The target is a ketosteroid isomerase homolog from Bacteroidota.

Target sequence: MKKIIYTAKVLVILILSSISSYAQQFNGNRDDIDVILKNTAQFSAYVMASDYQGISNSYTADAKIFPNKSNILSGDSIIEYWTLPEGISTPYHKIRQEEITIVGNTAYDYGYYEGKTKHKDGRISTWAGKYVIVWKKVDADWKMYLDIWNSTPQQSLP

Starting minibinder sequence: MTGREAFDELLEKYASNLDPEDVEILEDQMKEFLEEKGKDFDDELTEDEIEDFTDDFFYQLLAYRR

Co-folded model of the target and the binder:
């Protein structure tokens, strides 16, 4: 009788501990945050559609990207980076924000990404990592100004 | 062209900014690919073999890249 009750209490504690491992923080004007969230989802859609012009237009004219094991890229090098060889695509791409903070016309955004590459011979590879994006407000829109990322060794999310 | 010539051409065109350690790893992976096909870097490759080699080069280069 007591052993069964003790086992049930331990199980409940483990479940509650698992639930407490999640949090997102969005700090600032909600309309601005909603535009950034929409534009993030649109960026992933462009990546998955191989819409390289849509990807390029998601960045400010003076944007920089910081790919892993690469020089800082700007201008035409940004679209060149995202342009995949013929027969290679990204059938899955997702960004999961952990925190967004709006400060006037600038936003600070960090979180995680994951995706899949479909190779010309049909092999699928899976990748994941973490990012920081600095956004700038351009007219009534938000575009990526600085975009840095690198791989994580394991994608066991809390 | 040989496996060596194919590798050097692809590296120069598509991966010229890799550091020497990553070039060495990629080269070893491509040598292993050919060995599984019964060839090495000194062998002449047919047009179909160059296509397969090129596909594997991009697999190794892009498998884990955002």
């Amino acid at each position: 009788m007591k052993k069964i009750i003790y086992t049930a209490k331990v199980l409940v504690i483990l479940i509650l501990s698992s639930i407490s491992s999640y949090a997102q923080q969005f700090n600032g004007n909600r309309d601005d945050i909603d535009v950034i969230l929409k534009n993030t989802a649109q960026f992933s859609a462009y990546v998955m559609a191989s819409d390289y012009q849509g990807i390029s237009n998601s960045y400010t004219a003076d944007a920089k990207i910081f790919p892993n094991k690469s020089n800082i890229l700007s201008g035409d090098s940004i679209i060149e980076y995202w342009t995949l060889p013929e027969g290679i695509s990204t059938p899955y791409h997702k960004i999961r924000q952990e925190e967004i903070t709006i400060v006037g016309n600038t936003a600070y955004d960090y979180g995680y990404y994951e995706g899949k590459t479909k190779h010309k011979d049909g092999r699928i590879s899976t990748w994941a990592g973490k990012y920081v994006i600095v956004w700038k407000k351009v007219d009534a829109d938000w575009k990526m100004y600085l975009d840095i990322w690198n791989s994580t060794p394991q994608q066991s999310l809390p | 062209m040989t496996g060596r010539e194919a590798f050097d051409e692809l590296l120069e065109k598509y991966a010229s900014n890799l550091d020497p350690e990553d070039v060495e790893i990629l080269e070893d992976q491509m040598k292993e690919f050919l060995e599984e096909k019964g060839k090495d870097f000194d062998d002449e490759l047919t047009e179909d073999e160059i296509e397969d080699f090129t596909d594997d080069f991009f697999y190794q280069l892009l498998a884990y890249r955002r």

All structures and effects described here came from computational prediction, and none was confirmed by experiment.

## Trial 1: Y59L and L62M

Both swaps lay in the binder's third helix, where Tyr59 packed against the target's His119 and Arg123, and Leu62 against its Pro85 and Ile88. The predicted effect on binding was a large impairment. The variant could not be placed on the target with confidence. Losing the aromatic ring or the branched leucine may have spoiled the fit, but the pair could not be separated. The starting design remained the reference.

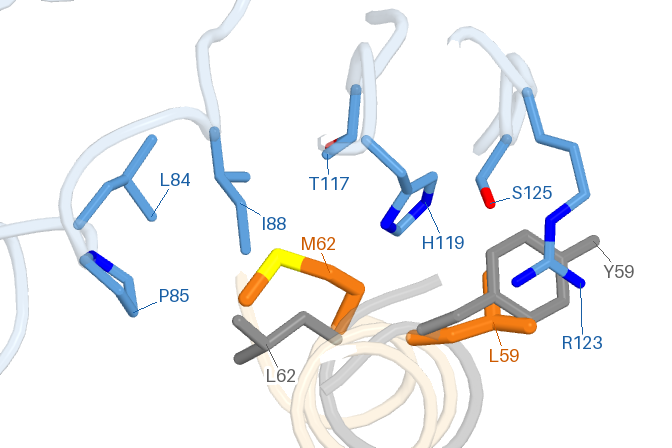
Y59L and L62M near the target's Pro85, Ile88, His119 and Arg123, with old side chains in gray, new ones in orange and target residues in blue. Here and below, any dashes link polar atoms that lie close in one sampled model; the discussion ignores those that don't recur across predictions.

## Trial 2: Y64E

Tyr64, in the binder's C-terminal loop, only grazed the target's Ser125, Thr126, Trp127 and Ser151. Following Y64E, the target was predicted to be bound better, and the variant became the reference.

Glu64 just brushed Trp127 and Ser151, while the neighboring binder Arg65 gained a backbone hydrogen bond to Trp127. Removing a poorly packed ring may have let the loop settle. The contacts explained the gain only partly, since binder Asp22 lost its salt bridge to target Lys69 and binder Asp55 came close to the like-charged target Asp121.

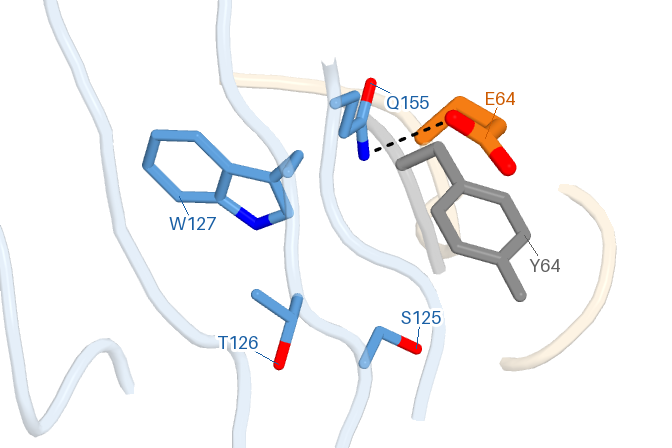
Y64E beside the target's Ser125, Thr126 and Trp127.

## Trial 3: E64D

This swap shortened the binder's new glutamate, which lay lightly against the target's Trp127 and Ser151. When it was introduced, predicted binding was essentially unchanged. Asp64 formed a salt bridge with target Lys69, but the charge pair brought no evident benefit, perhaps because water competes well for such groups. Glu64 was kept.

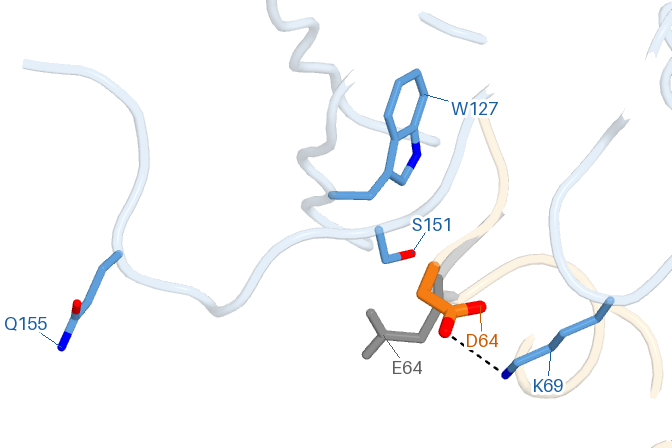
E64D with the target's Lys69, Trp127 and Ser151.

## Trial 4: D55N and F58N

In the binder's third helix, Asp55 sat near the target's Asp121, and Phe58 packed on its Pro85 and Ile88. The pair's effect on binding was a probable impairment, and it was dropped.

The binder shifted, leaving Asn55 barely in reach of target Thr83 and Pro85, and Asn58 of target Glu80. Binder Lys13 and Tyr14 gained hydrogen bonds to target Asn71, but Tyr14, Asn17 and Asp22 lost their packing. A small polar amide was plausibly a poor substitute for phenylalanine on a hydrophobic patch, though neither swap was tested alone.

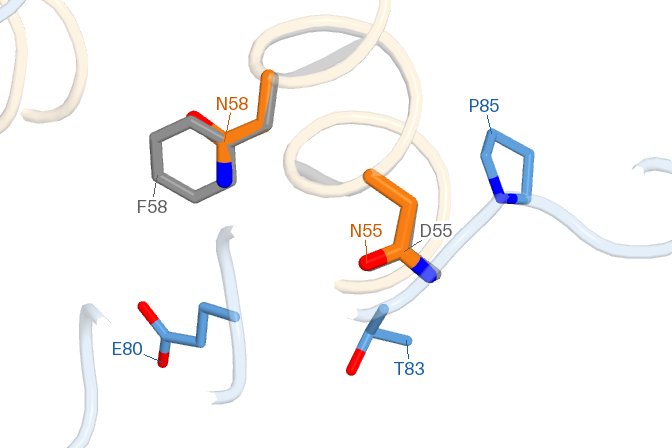
D55N and F58N near the target's Glu80, Thr83 and Pro85, with the old binder laid onto the new pose.

## Trial 5: R65G

The binder's loop residue Arg65 packed on target Tyr81 and hydrogen-bonded to its backbone, while its own backbone bonded to target Trp127. Following R65G, the target was expected to be bound about as well as by the reference, which stayed in place.

Gly65 made only faint contact with target Tyr113 and Trp127. Binder Arg66 gave up its backbone bond to Tyr81 and its packing on Trp127, but gained a backbone bond to target His93. Despite its contacts, the Arg65 side chain appeared dispensable.

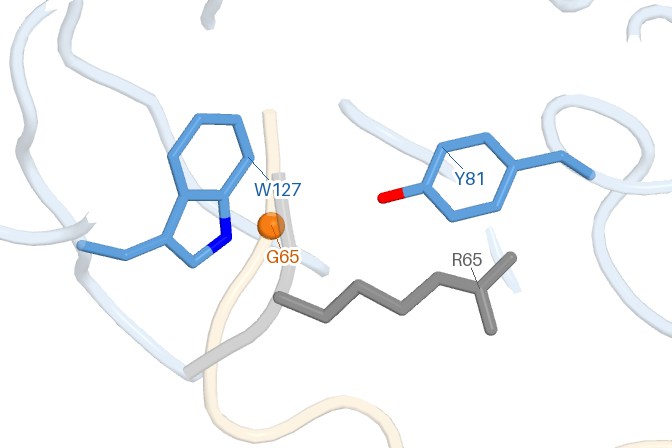
R65G beside the target's Tyr81 and Trp127.

## Trial 6: L18A

Leu18, in the loop after the binder's first helix, scarcely reached the target's Lys69. When L18A was introduced, modelled binding was weakened, so leucine stayed. Ala18 had no steady target contact. So small a loss hardly explained the result, and the leucine may also have supported the binder's own loop.

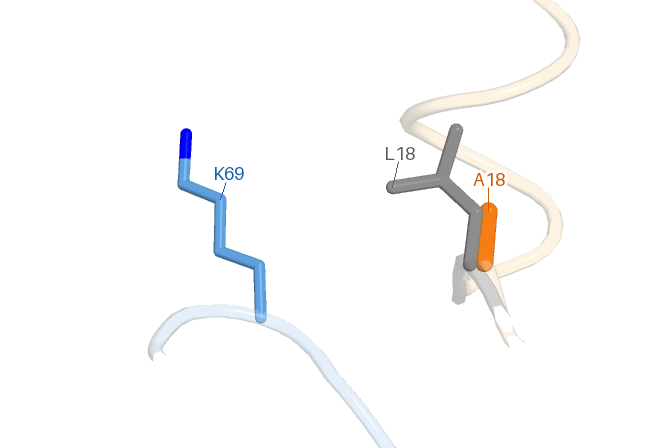
L18A near the target's Lys69.

## Trial 7: R65I and R66A

Both of the binder's final arginines were replaced. Arg65 touched the target's Tyr81 and Trp127. Arg66 packed among its Trp82, Tyr113, Trp127 and Trp149, hydrogen-bonded to Tyr81 and His93, and formed a salt bridge with Asp147. The computed effect on binding was a severe impairment, and the pair was discarded.

No reliable pose emerged. Since Arg65 had already proved replaceable by glycine, suspicion fell on the loss of Arg66, although isoleucine at 65 could have contributed.

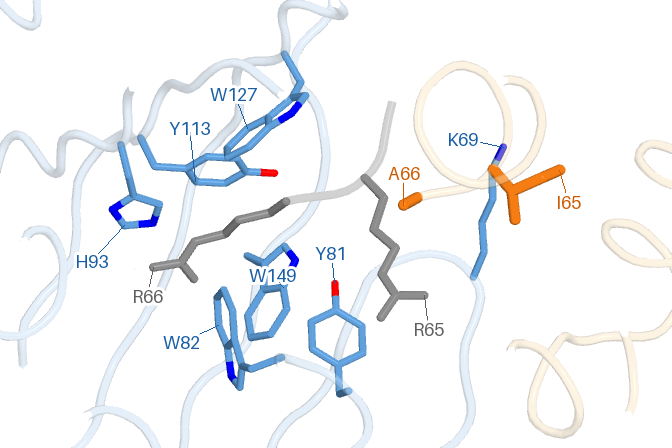
R65I and R66A, laid onto the earlier design's pose, near the target's Tyr81, Trp82, Tyr113, Trp127 and Trp149.

## Trial 8: N17F and D22G

The binder's loop residue Asn17 rested on target Leu73, and Asp22, in the second helix, on target Lys69. Following these swaps, the target was predicted to be bound far worse, and neither was kept. The binder's placement became uncertain. A bulky ring might have crowded the loop, or glycine might have loosened the helix, but no contacts were available to decide.

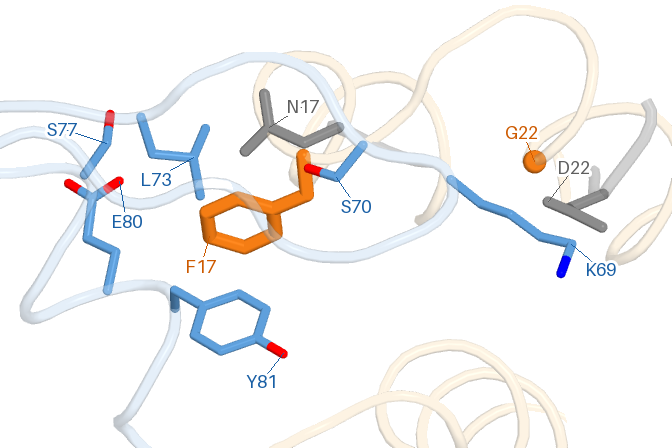
N17F and D22G near the target's Lys69, Ser70 and Leu73.

## Trial 9: R66I

This time the binder's Arg66 alone was changed, at its site among the target's Trp82, Tyr113, Trp127, Trp149 and Asp147. When R66I was introduced, predicted binding was greatly weakened, and arginine was retained.

The variant found no dependable pose. Hydrophobicity alone apparently did not satisfy this aromatic pocket. Arginine can lay its flat, positive end against rings while pairing with an aspartate, and a short, branched isoleucine can do neither.

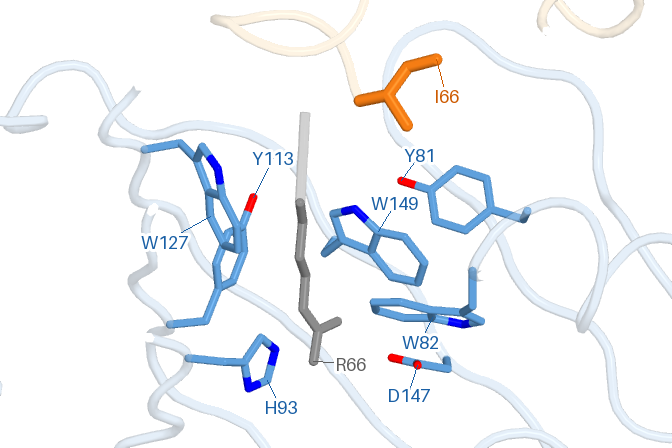
R66I, laid onto the earlier design's pose, with the target's Trp82, Tyr113, Trp127, Asp147 and Trp149.

## Trial 10: D56E and R65G

Asp56, in the binder's third helix, formed a salt bridge with target Arg123, and binder Arg65 contacted target Tyr81 and Trp127. The effect on binding was a probable improvement, and both swaps entered the reference.

Glu56 kept the salt bridge, and Gly65 lightly touched target Tyr113 and Trp127. Binder Asp55 now packed on target Asp121, Glu64 hydrogen-bonded to target Ser151, and Arg66 rearranged as in trial 5. Because R65G alone had been neutral, the gain likely came from the longer reach of glutamate, either by itself or together with the more flexible tail.

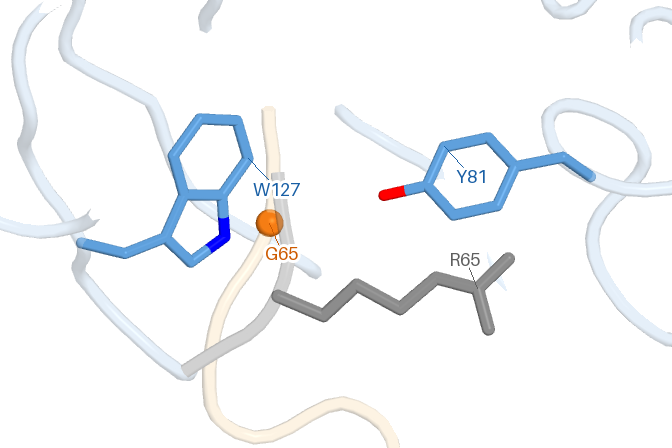
R65G, one of the two swaps, beside the target's Tyr81 and Trp127.

## Trial 11: N17D and R66T

The binder's Asn17 now only skimmed the target's Lys69, Ser70, Asn71 and Leu73. Binder Arg66 packed on target Trp82, Tyr113 and Trp149, with a backbone bond to His93 and a salt bridge to Asp147. Following the two swaps, the target was expected to be bound much more weakly, so the reference stood.

No trustworthy pose was obtained. This matched the other replacements of Arg66, as threonine lacks both its length and its charge. The effect of N17D remained unknown.

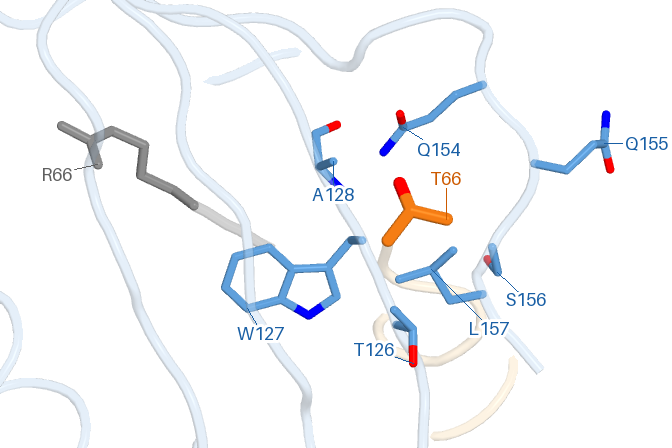
R66T, laid onto the earlier design's pose, near the target's Thr126, Trp127 and Ala128.

## Trial 12: Y14W and E64Q

Tyr14, in the binder's first helix, packed on target Pro85, and binder Glu64 hydrogen-bonded to target Ser151. When both swaps were introduced, computed binding was weakened, and they were set aside.

Trp14 covered target Leu84 as well as Pro85, and Gln64 kept the hydrogen bond. However, binder Arg66 moved toward target Tyr81 and lost its contacts with His93, Tyr113 and Asp147. That disturbance probably outweighed the added packing, though either swap could have caused it.

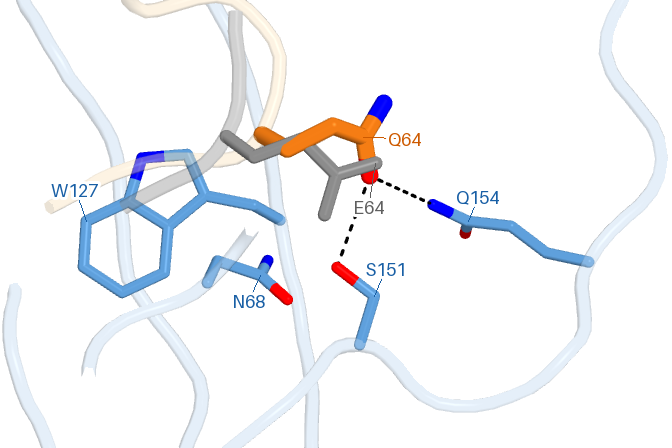
E64Q with the target's Asn68, Trp127 and Ser151.

## Trial 13: E64T and G65S

In the binder's tail, Glu64 bonded to target Ser151, and Gly65 grazed target Tyr113 and Trp127. The predicted effect on binding was a large impairment, and the reference was unchanged.

Both new residues barely met target Asn68, and Ser65 also brushed Tyr81. The Ser151 bond was gone, and binder Arg66 lost target Trp82 and His93 while regaining Trp127. Together the swaps seemed to have redirected the tail and unsettled the arginine.

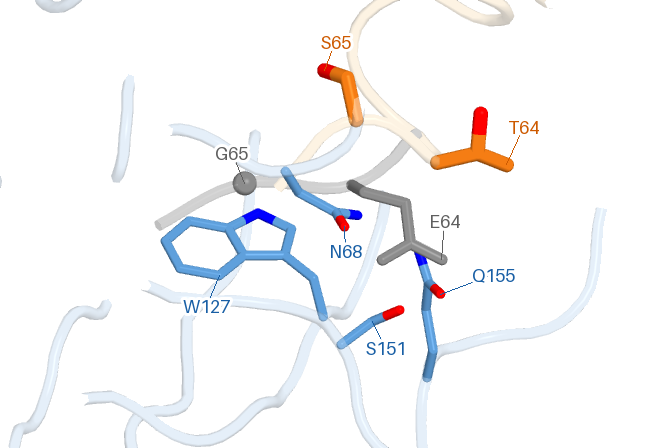
E64T and G65S near the target's Asn68, Trp127 and Ser151.

## Trial 14: D55F and G65Q

The binder's Asp55 lay against the like-charged target Asp121, and its Gly65 lay loosely by target Tyr113 and Trp127. Following these swaps, the target was predicted to be bound far worse, and neither was carried forward.

The binder took a different pose, with Phe55 on target Thr83 and Pro85 and a backbone bond from Gln65 to Tyr113. The new ring may have favored a competing arrangement, but its share of the loss was not isolated.

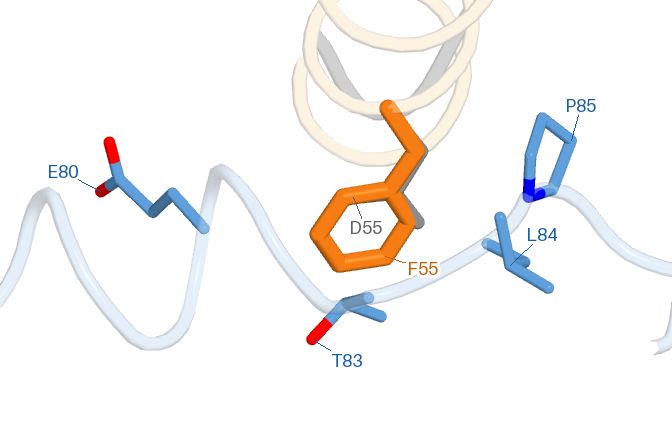
D55F near the target's Thr83, Leu84 and Pro85, with the old binder laid onto the new pose.

## Trial 15: E64D

This swap returned in a reference where the binder's Glu64 hydrogen-bonded to target Ser151. When it was introduced, modelled binding stayed about the same. Asp64 made the same bond, suggesting that the tail could accommodate either length of acid. Glu64 remained.

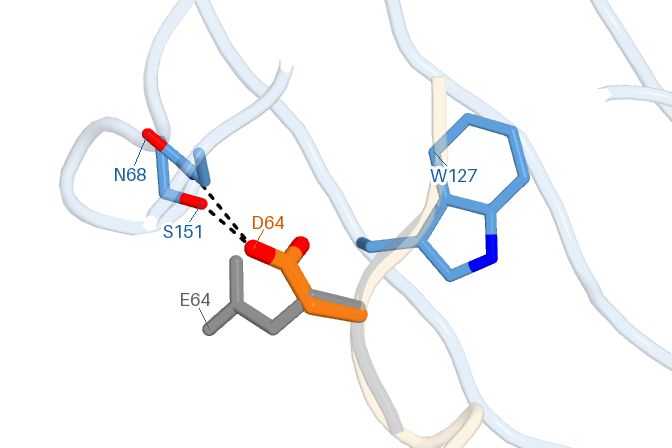
E64D beside the target's Asn68, Trp127 and Ser151.

## Trial 16: F58L and E64D

The binder's Phe58 packed on target Pro85 and Ile88, and its Glu64 bonded to target Ser151. For binding, the pair was a probable wash and was not adopted.

Leu58 and Asp64 preserved those contacts. With E64D neutral on its own, position 58 appeared to need hydrophobic bulk more than an aromatic ring, consistent with the poorer showing of the asparagine variant.

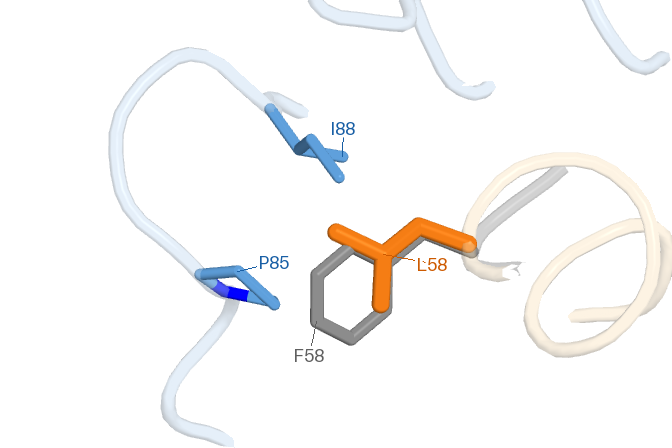
F58L against the target's Pro85 and Ile88.

## Trial 17: Y59W

Tyr59, in the binder's third helix, packed against the target's His119 and Arg123. Following Y59W, the target was expected to be bound worse, so tyrosine stayed.

Trp59 touched more of the target, spanning Leu84, Pro85, Ile88, Thr117 and His119, but it left Arg123 and the pose shifted. Binder Lys13 and Tyr14 gained bonds to target Asn71, while Asp22 came off target Lys69 and Asp55 off target Asp121. The larger ring apparently fitted only at the expense of the rest of the interface.

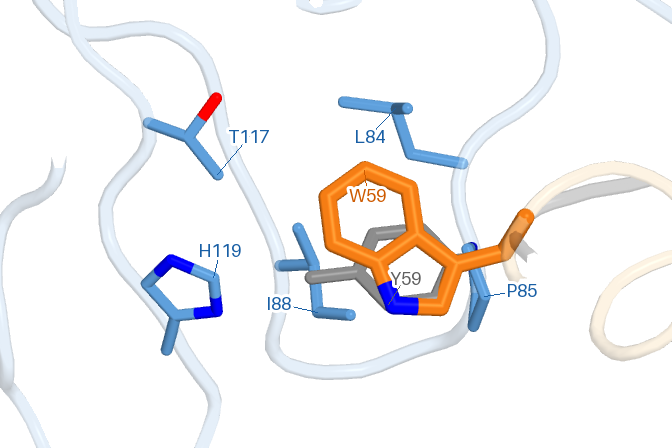
Y59W among the target's Leu84, Pro85, Ile88, Thr117 and His119, with the old binder laid onto the new pose.

## Trial 18: D19L

Asp19, in the loop between the binder's first two helices, made only marginal contact with target Lys69. When D19L was introduced, predicted binding improved, and the variant became the reference.

Leu19 packed on target Lys69 and Ser70 and formed a backbone-to-backbone hydrogen bond with Lys69. Binder Leu62 also gained packing on target Leu84. Lysine has a long hydrocarbon stem, and covering it seemed to serve better than offering an acid that formed no salt bridge.

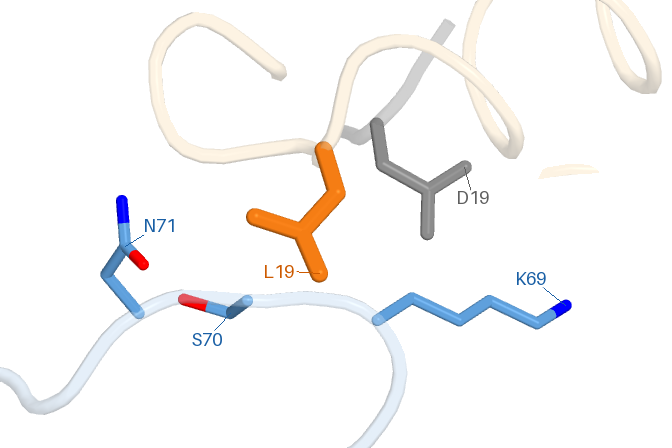
D19L beside the target's Lys69, Ser70 and Asn71.

## The final design

The best design carried D19L, D56E, Y64E and R65G. It was predicted to bind far better than the start, with a confidently modelled interface.

Final sequence: MTGREAFDELLEKYASNLLPEDVEILEDQMKEFLEEKGKDFDDELTEDEIEDFTDEFFYQLLAEGR

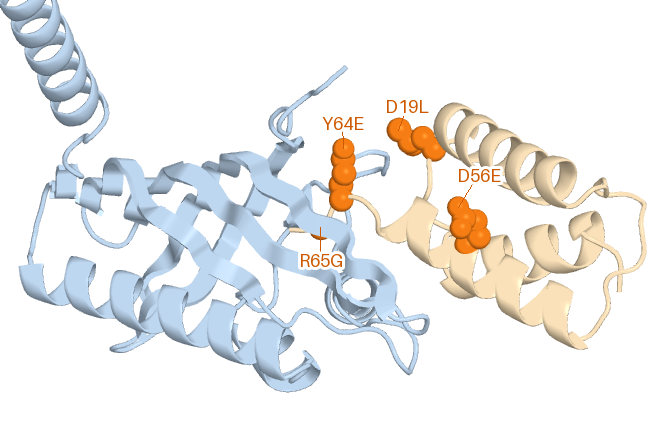
The final complex, with the target in pale blue, the binder in pale orange and the side chains that differ from the start as orange spheres.

## What the target wants

The predictions most clearly favored arginine at binder position 66, set among the target's Trp82, Tyr113 and Trp149 and paired with Asp147. Every variant without it lost a confident pose. Ahead of it, they favored glutamate or aspartate at 64, bonded to target Ser151, while glycine sufficed at 65.

Along the third helix, they favored phenylalanine or leucine at 58 on the target's Pro85 and Ile88, tyrosine at 59 against its His119 and Arg123, and glutamate at 56 paired with Arg123. Binder Leu62 and Tyr14 completed the packing around target Leu84, Pro85 and Ile88. At the target's Lys69 loop, leucines were preferred at binder positions 18 and 19, with Asp22 alongside and Asn17 on target Leu73.

The predictions argued against replacing Arg66, trimming Leu18 or enlarging Tyr59 to tryptophan. Less certainly, since the swaps came in pairs, they disfavored a polar residue at 58 and tail changes that unsettled Arg66. Both variants that removed the charge of Asp55 fared worse, despite its closeness to target Asp121, and new contacts did not pay off when they came with a displaced pose.